Fitting a nanobody to a CdiI immunity protein

How do you grip a surface where charged and oily side chains sit side by side? Covering nonpolar groups is usually favorable, but a buried charge needs a partner to replace the water it loses. That is the problem posed by this largely helical site on a CdiI immunity protein domain-containing protein from Gammaproteobacteria.

The target sequence: MTEMKLKYPESEVDFDVSPAYFIGGFDVYDREETLEVHLNTFDPNNEDEFKKIFEECFFNTRKIDALTVDHKVELVRVLKSALDKSDYDFNKILLDDHDECFYMPSEWNIVDPRCFFENIYSLINKRWK

The starting nanobody: QVQLVESGGGLVQPGRSLRLSCAASGYSISRYHAAWYRQAPGKQRELVASILSDGTPKYADSVKGRFTISRDNGKNTVYLQMNSLKPEDTAVYYCNVGFGEYWGQGTQVTVSS

Computed backbone of the complex, before any changes:
């Protein structure tokens, strides 16, 4: 096997990702008229509602369609590793980042950040098994 | 790259029908969120209809019951069937995929006597 480091699809950049990878599809920067209006109608704390928007904003995207099996295995590993650490700060990942222009939907109030990512973990395992 | 091309617009009398098409190229959009927006002169662009990744349609109240959004996966195309057209429907209609990631250049619909 020749690839010593996994790269982003069709890229020279190392696939060096964190649990933040799973929420990039919720970034409403420069998409307030479309994405934010849509996402603000869903409750991210309701598992059935979240499943619908995670399907739309994560699974059914060009970014995810480009992933190989190896990428998906790595993503599951990364999220599991973070969840296995009792002191991993999932709330920090969810904060708006003005310097990187990352913004979660304005009406969202994620009440339990760790639980939110546990739900994501359940969804990716069911979808990619 | 994804390109979106709208067609099917035109000048029609009130009460008539038009069917808009949005043909995508460069990548399959069959499972992606797609929507039609419209913008009349001097007004903000507004959502007309969307089709969710699971195929569920949603409509603005002003067009509900008159317009139907659909897609044809084999042709990589999203449609807007517009029945019982009113002068208030006059606008440039834009196809949108990916919650604002890709926009067509628009097709004019004019409803006038």
């Amino acid at each position: 096997m020749t690839e010593m480091k996994l790269k982003y699809p069709e890229s020279e950049v190392d696939f060096d990702v964190s649990p933040a990878y799973f929420i990039g599809g919720f970034d409403v920067y420069d998409r307030e008229e479309t994405l934010e209006v849509h996402l603000n109608t869903f409750d991210p704390n309701n598992e059935d509602e979240f499943k619908k928007i995670f399907e739309e904003c994560f699974f059914n995207t060009r970014k995810i369609d480009a992933l190989t099996v190896d990428h998906k295995v790595e993503l599951v590993r990364v999220l599991k590793s973070a969840l296995d650490k009792s002191d991993y700060d999932f709330n920090k990942i969810l904060l708006d980042d003005h310097d990187e222009c990352f913004y979660m939907p304005s009406e969202w109030n994620i009440v339990d950040p760790r639980c939110f990512f546990e739900n994501i973990y359940s969804l990716i395992n069911k979808r990619w098994k | 790259q994804v390109q979106l091309v709208e067609s099917g617009g035109g000048l029609v009398q009130p009460g008539r029908s038009l069917r808009l098409s949005c043909a995508a190229s460069g990548y399959s959009i069959s499972r992606y969120h797609a929507a039609w927006y419209r913008q009349a002169p001097g007004k903000q662009r507004e959502l007309v209809a969307s089709i969710l990744s699971d195929g569920t349609p949603k409509y603005a109240d002003s067009v509900k019951g008159r317009f139907t959004i659909s897609r044809d996966n084999g042709k990589n195309t999203v449609y807007l069937q517009m029945n019982s057209l009113k002068p208030e429907d006059t606008a440039v209609y834009y196809c949108n995929v990916g919650f604002g990631e890709y926009w067509g250049q628009g097709t004019q619909v004019t409803v006038s006597s």

All structures and outcomes here are computed, not measured. Residues are numbered sequentially along each chain, without an antibody scheme. Each variant is made from the incumbent, the best design so far, and edits the binder's recognition loops, CDR1 to CDR3.

Does S53→V with T56→Y make the nanobody bind better? No, it is predicted to bind worse. In CDR2, S53 only grazes target E56 and N60, and T56 has no steady partner. The variant cannot be placed reliably, so the contacts leave the loss unexplained.

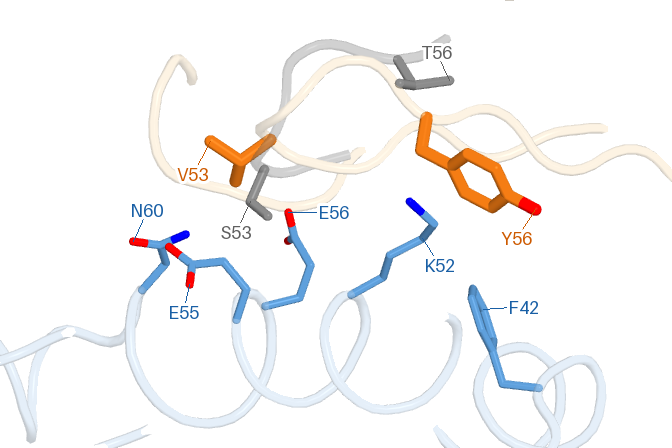
S53→V and T56→Y near target F42, K52 and E56, with old side chains gray, new ones orange and target residues blue. Only one of the repeated predictions is pictured each time, with dashes for its possible hydrogen bonds; the text counts only contacts that most of the models share.

Does Y27→S with R31→S retain, exceed or fall short of the incumbent's binding? It is predicted to fall short. In CDR1, Y27 rests on target R62 and hydrogen-bonds to D65, while binder R31 hydrogen-bonds to target N60 and forms a salt bridge with D65. The new pose is uncertain, but serines are probably too short to reach.

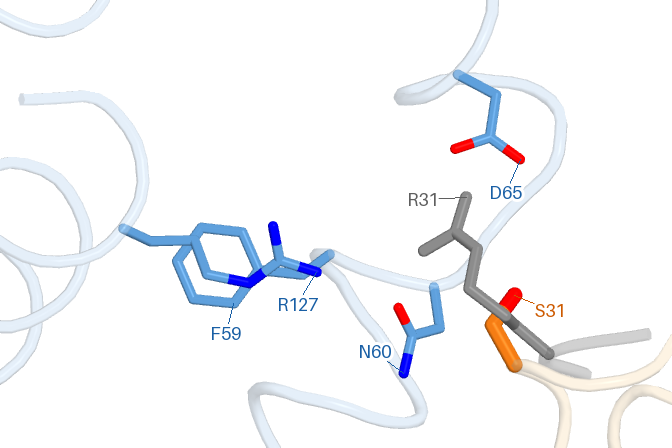
R31→S beside target N60, D65 and R127.

True or false: would R31→K with H33→N outperform the incumbent? False, it is expected to underperform. Lysine keeps the charge facing target D65 but lacks arginine's forked hydrogen-bonding tip. H33, also in CDR1, merely brushes target E56. With no dependable pose, neither edit can be singled out.

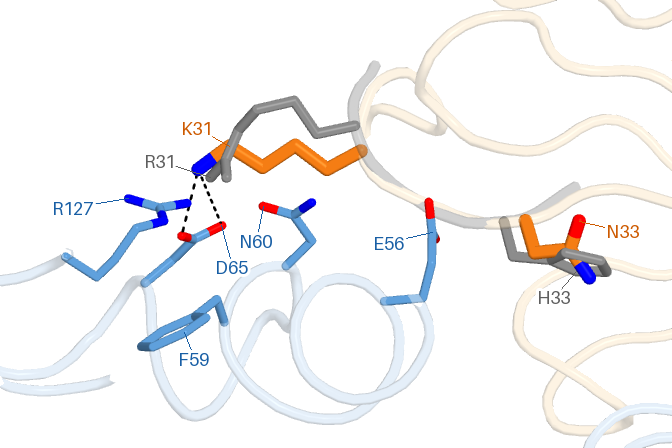
R31→K and H33→N near target E56, N60 and D65.

What is the expected effect of R31→T with Y32→N? Diminished binding. CDR1's Y32 lies along target N60, T61 and R62, hydrogen-bonding to the backbone there and to D65. The variant's placement is unclear, though losing that ring or the neighboring positive charge could explain the decline.

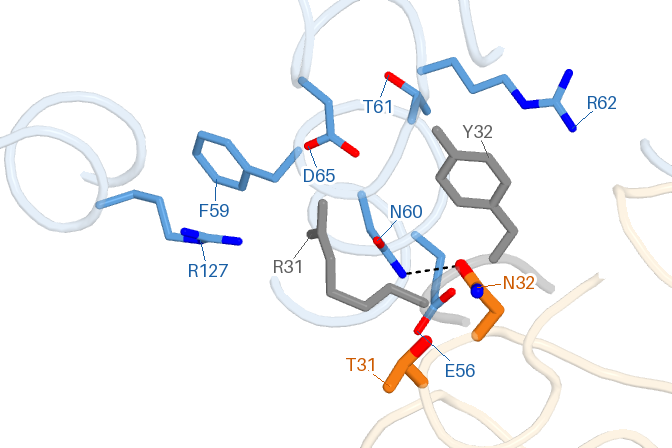
R31→T and Y32→N near target N60, T61, R62 and D65.

Does Y32→P with G100→L improve binding? No, predicted binding drops, and no clear pose emerges. Proline removes the aromatic ring lying against the target and constrains the backbone. In CDR3, leucine adds bulk where glycine just skims target T34. Either could hurt.

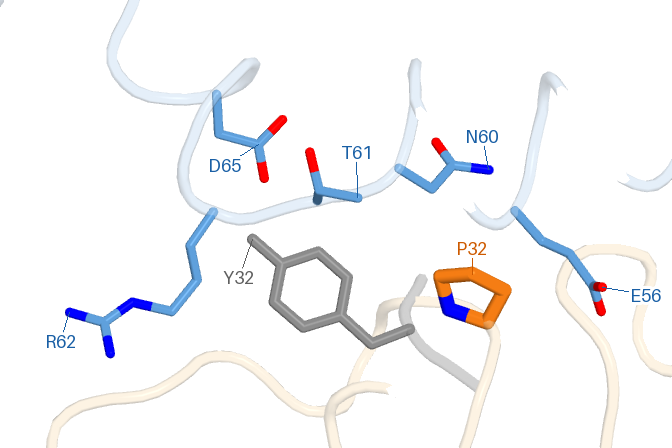
Y32→P laid onto the incumbent's pose, near target N60, T61 and R62.

How does Y32→P compare with the incumbent when paired with E101→D? It falls short in the prediction, again without a settled pose. CDR3's E101 hardly touches target R31, and aspartate keeps its charge, so suspicion falls on proline, although it is never tested alone.

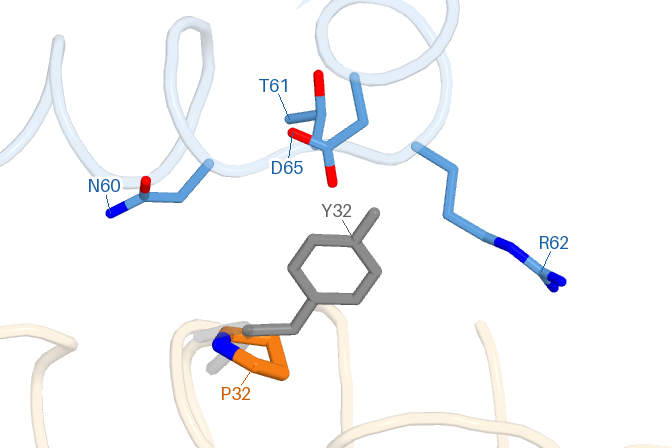
Y32→P beside target N60, T61, R62 and D65.

Is it true that Y32→F with F99→Y would beat the incumbent? No, its computed binding is weaker. One edit removes a hydroxyl from a hydrogen-bonding residue. The other adds one to CDR3's F99, which nestles against target T34, L35, H38 and E56. Either could mismatch its surroundings, but the new geometry is unresolved.

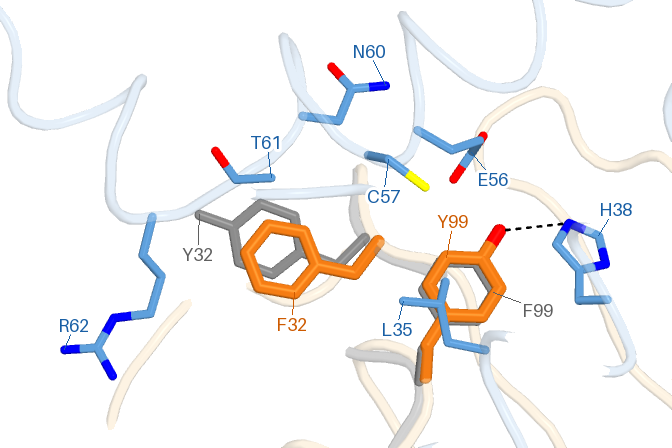
Y32→F and F99→Y with target L35, H38, E56 and R62.

What should we expect from S53→T with Y102→Q? About the same predicted binding, so the incumbent stays. S53 makes only glancing contact, while CDR3's Y102 hydrogen-bonds to target R62. That bond may be dispensable or compensated for; the pose is too uncertain to tell.

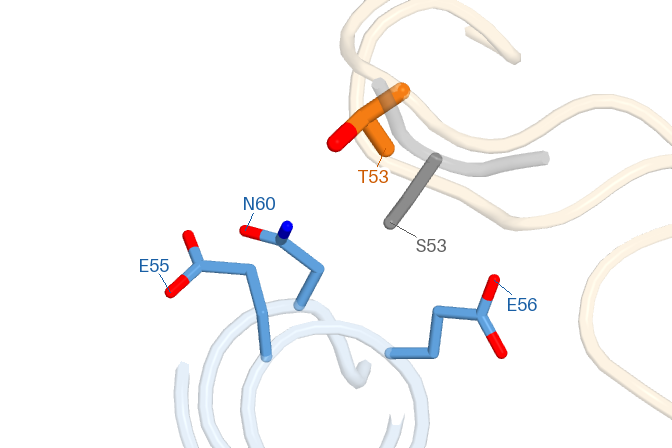
S53→T beside target E55, E56 and N60.

Does E101→N with Y102→R help? No, modelled binding is worse. The pair removes a negative charge near target R31 and adds a positive one near target R62. Repulsion is plausible, though no reliable structure confirms it.

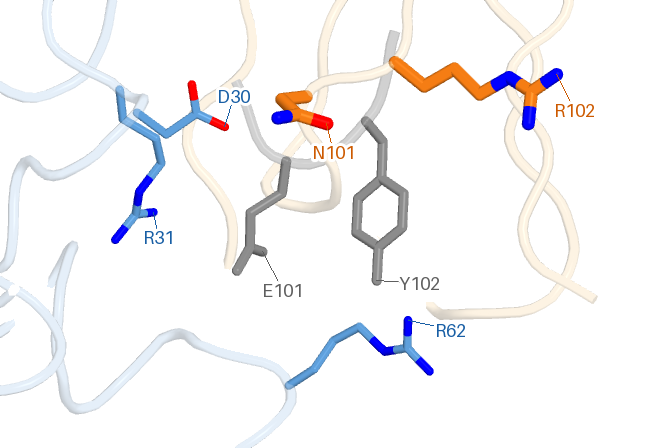
E101→N and Y102→R laid onto the incumbent's pose, near target D30, R31 and R62.

Does Y27→R with G100→L match, pass or trail the incumbent? It is predicted to trail. Arginine puts a positive charge where tyrosine leans on target R62, and leucine replaces a flexible glycine. Without a firm pose, both remain suspects.

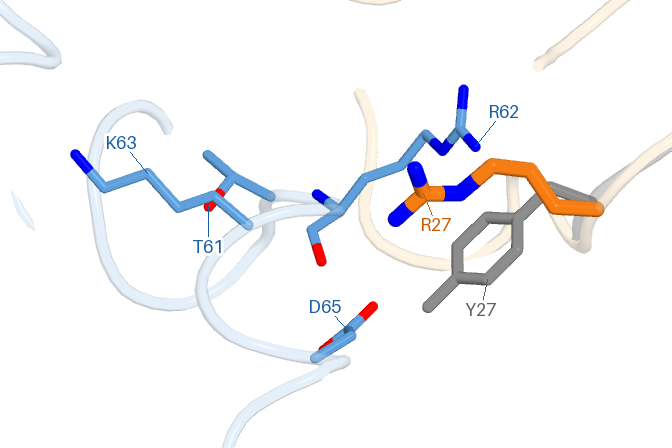
Y27→R laid onto the incumbent's pose, near target R62, K63 and D65.

True or false: would R31→K with F99→I come out ahead? False, it is predicted to fall behind, its placement uncertain. The edits preserve charge near target D65 and hydrophobicity near target L35, suggesting that shape also matters in at least one place.

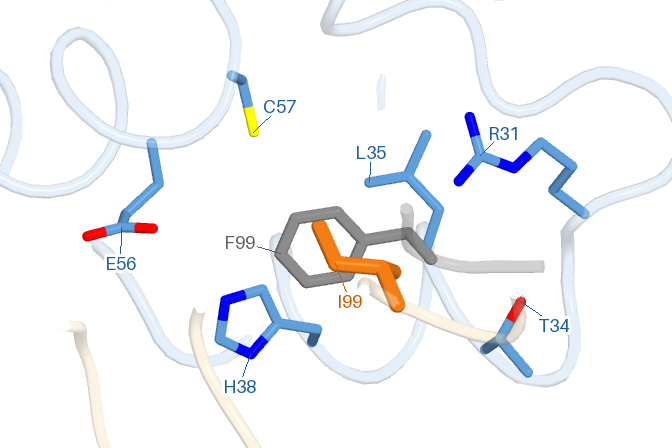
F99→I among target T34, L35, H38 and E56.

What is the expected effect of T56→Y with G98→N? Enhanced binding, so both edits are carried forward. Where threonine had no steady partner, Y56 lies against target F42 and K52, whose ring and long carbon chain suit an aromatic neighbor. CDR3's N98 grazes target R31, as glycine did, and also R62. Elsewhere, binder H33 gains hydrogen bonds to target H38 and E56, binder R31 is no longer close to the like-charged target R127, and binder Y27 loses its contacts. The tyrosine looks useful, but it lost earlier alongside S53→V, so credit belongs to the pair.

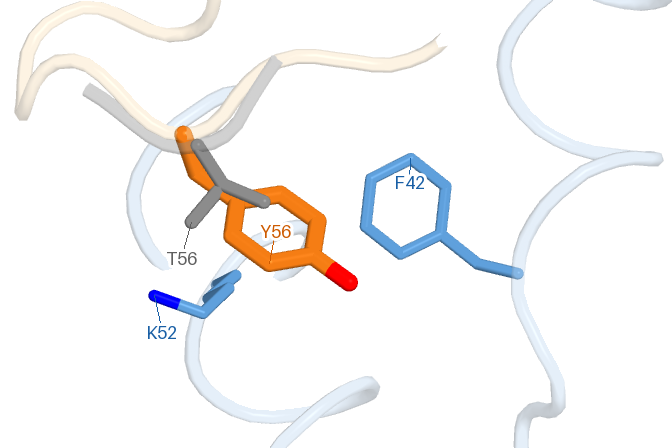
T56→Y near target F42 and K52, with the old binder laid onto the new pose.

Does F99→N with G100→W improve on this new incumbent? No, predicted binding is far worse. F99 sits against target L35, H38 and C57, a patch that small, polar asparagine probably fills poorly. Tryptophan might also crowd target T34, but no trustworthy pose shows this.

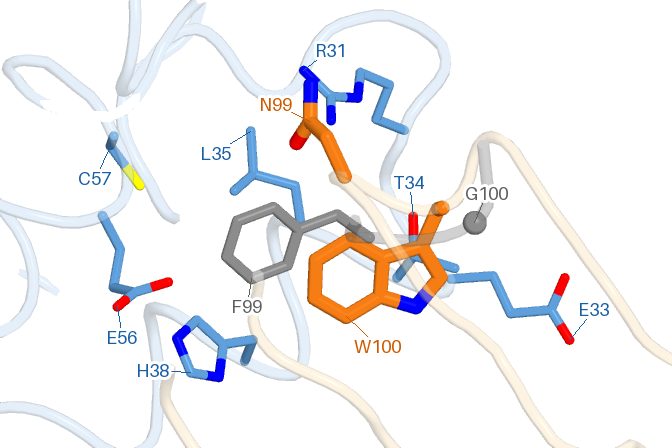
F99→N and G100→W laid onto the incumbent's pose, near target T34, L35, H38 and C57.

Does R31→K with L52→T retain, exceed or fall short of the incumbent's binding? It falls far short in the prediction. Binder R31 still holds target N60 and D65, while CDR2's L52 covers target F42, K52 and E56. Shorter, more polar threonine may give up that cover, though the pose is unresolved and lysine may share the blame.

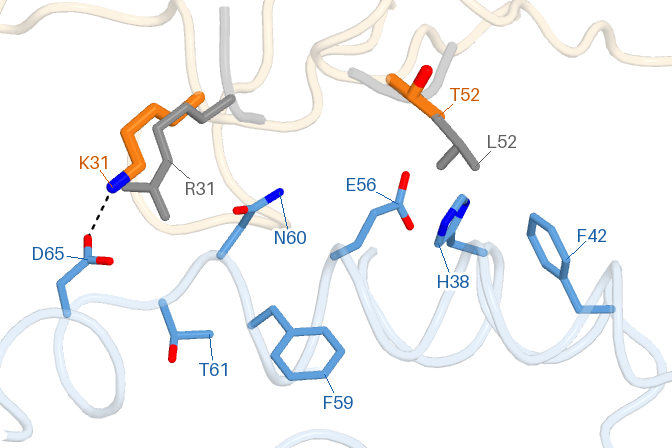
R31→K and L52→T with target F42, E56, N60 and D65.

True or false: would H33→N with S53→V outperform the incumbent? True, by a large predicted margin, and both edits are kept. H33 had hydrogen-bonded to target H38 and, through its backbone, to E56. N33 still rests on H38 but bonds to E56 with its side chain. V53 keeps serine's backbone bond to E56 and trades the hydroxyl's bond for packing. Binder S50 now hydrogen-bonds to target H38, and framework Y37 to the backbone of target T34. Each edit appeared earlier in a losing pair, so they may need each other, or this background, with asparagine taking over the bond that valine gives up.

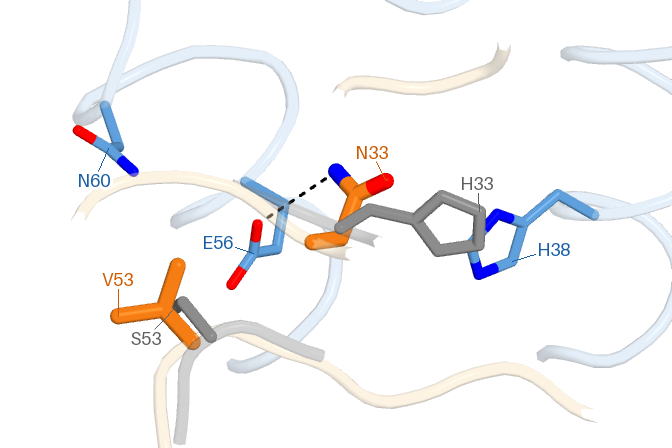
H33→N and S53→V beside target H38, E56 and N60.

What effect should Y27→W with F99→Q have? It is expected to diminish binding greatly. Y27 has no steady contact by now, whereas F99 is surrounded by target L35, H38, I53, E56 and C57. Polar glutamine in that partly oily patch is the likelier cause, although the variant cannot be positioned with confidence.

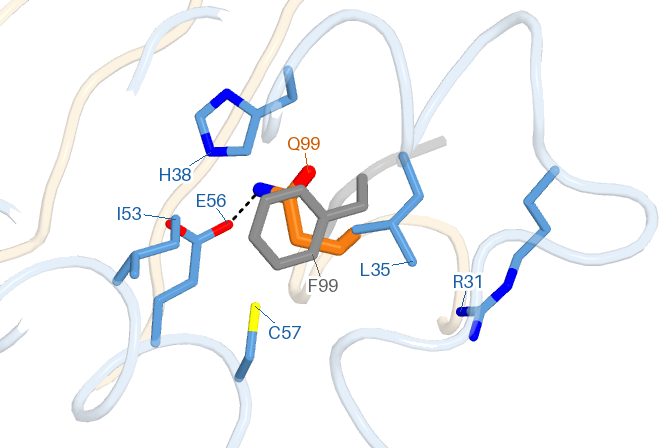
F99→Q among target L35, H38, I53 and C57.

The best design overall carries H33→N, S53→V, T56→Y and G98→N. It has a confidently modelled interface and is predicted to bind far better than the start.

Its sequence: QVQLVESGGGLVQPGRSLRLSCAASGYSISRYNAAWYRQAPGKQRELVASILVDGYPKYADSVKGRFTISRDNGKNTVYLQMNSLKPEDTAVYYCNVNFGEYWGQGTQVTVSS

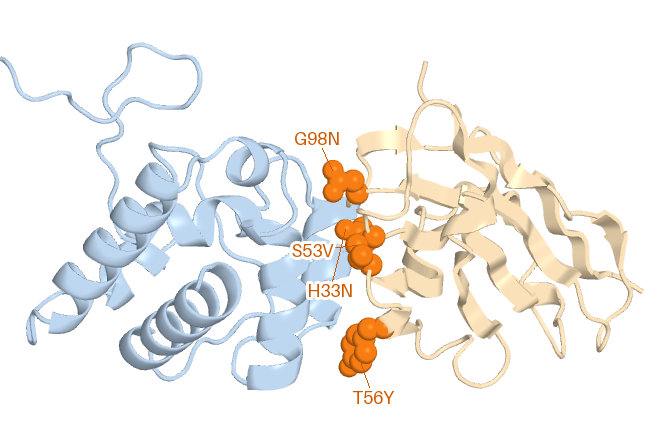
The final complex, with the target pale blue, the binder pale orange and side chains that differ from the start as orange spheres.

So what does this target want? The predictions favor nonpolar cover in two places: a phenylalanine at binder position 99 against target L35, H38, I53 and C57, and a leucine at 52 and tyrosine at 56 over target F42 and K52. Around target E56, they favor hydrogen-bonding N33 together with compact, nonpolar V53.

Opposite charges complete the modelled interface, pairing binder R31, D54, K58 and E101 with target D65, K52, E49 and R62, respectively. Framework Y37 and W103 meet target T34, and framework L47 meets target V37.

Because edits always come in pairs, the warnings are tentative. The predictions disfavor replacing binder R31 or F99, shortening L52, enlarging G100, or making CDR3 more positive beside the target's arginines. Every variant replacing Y32 also loses, although that residue is not among the final design's main contacts.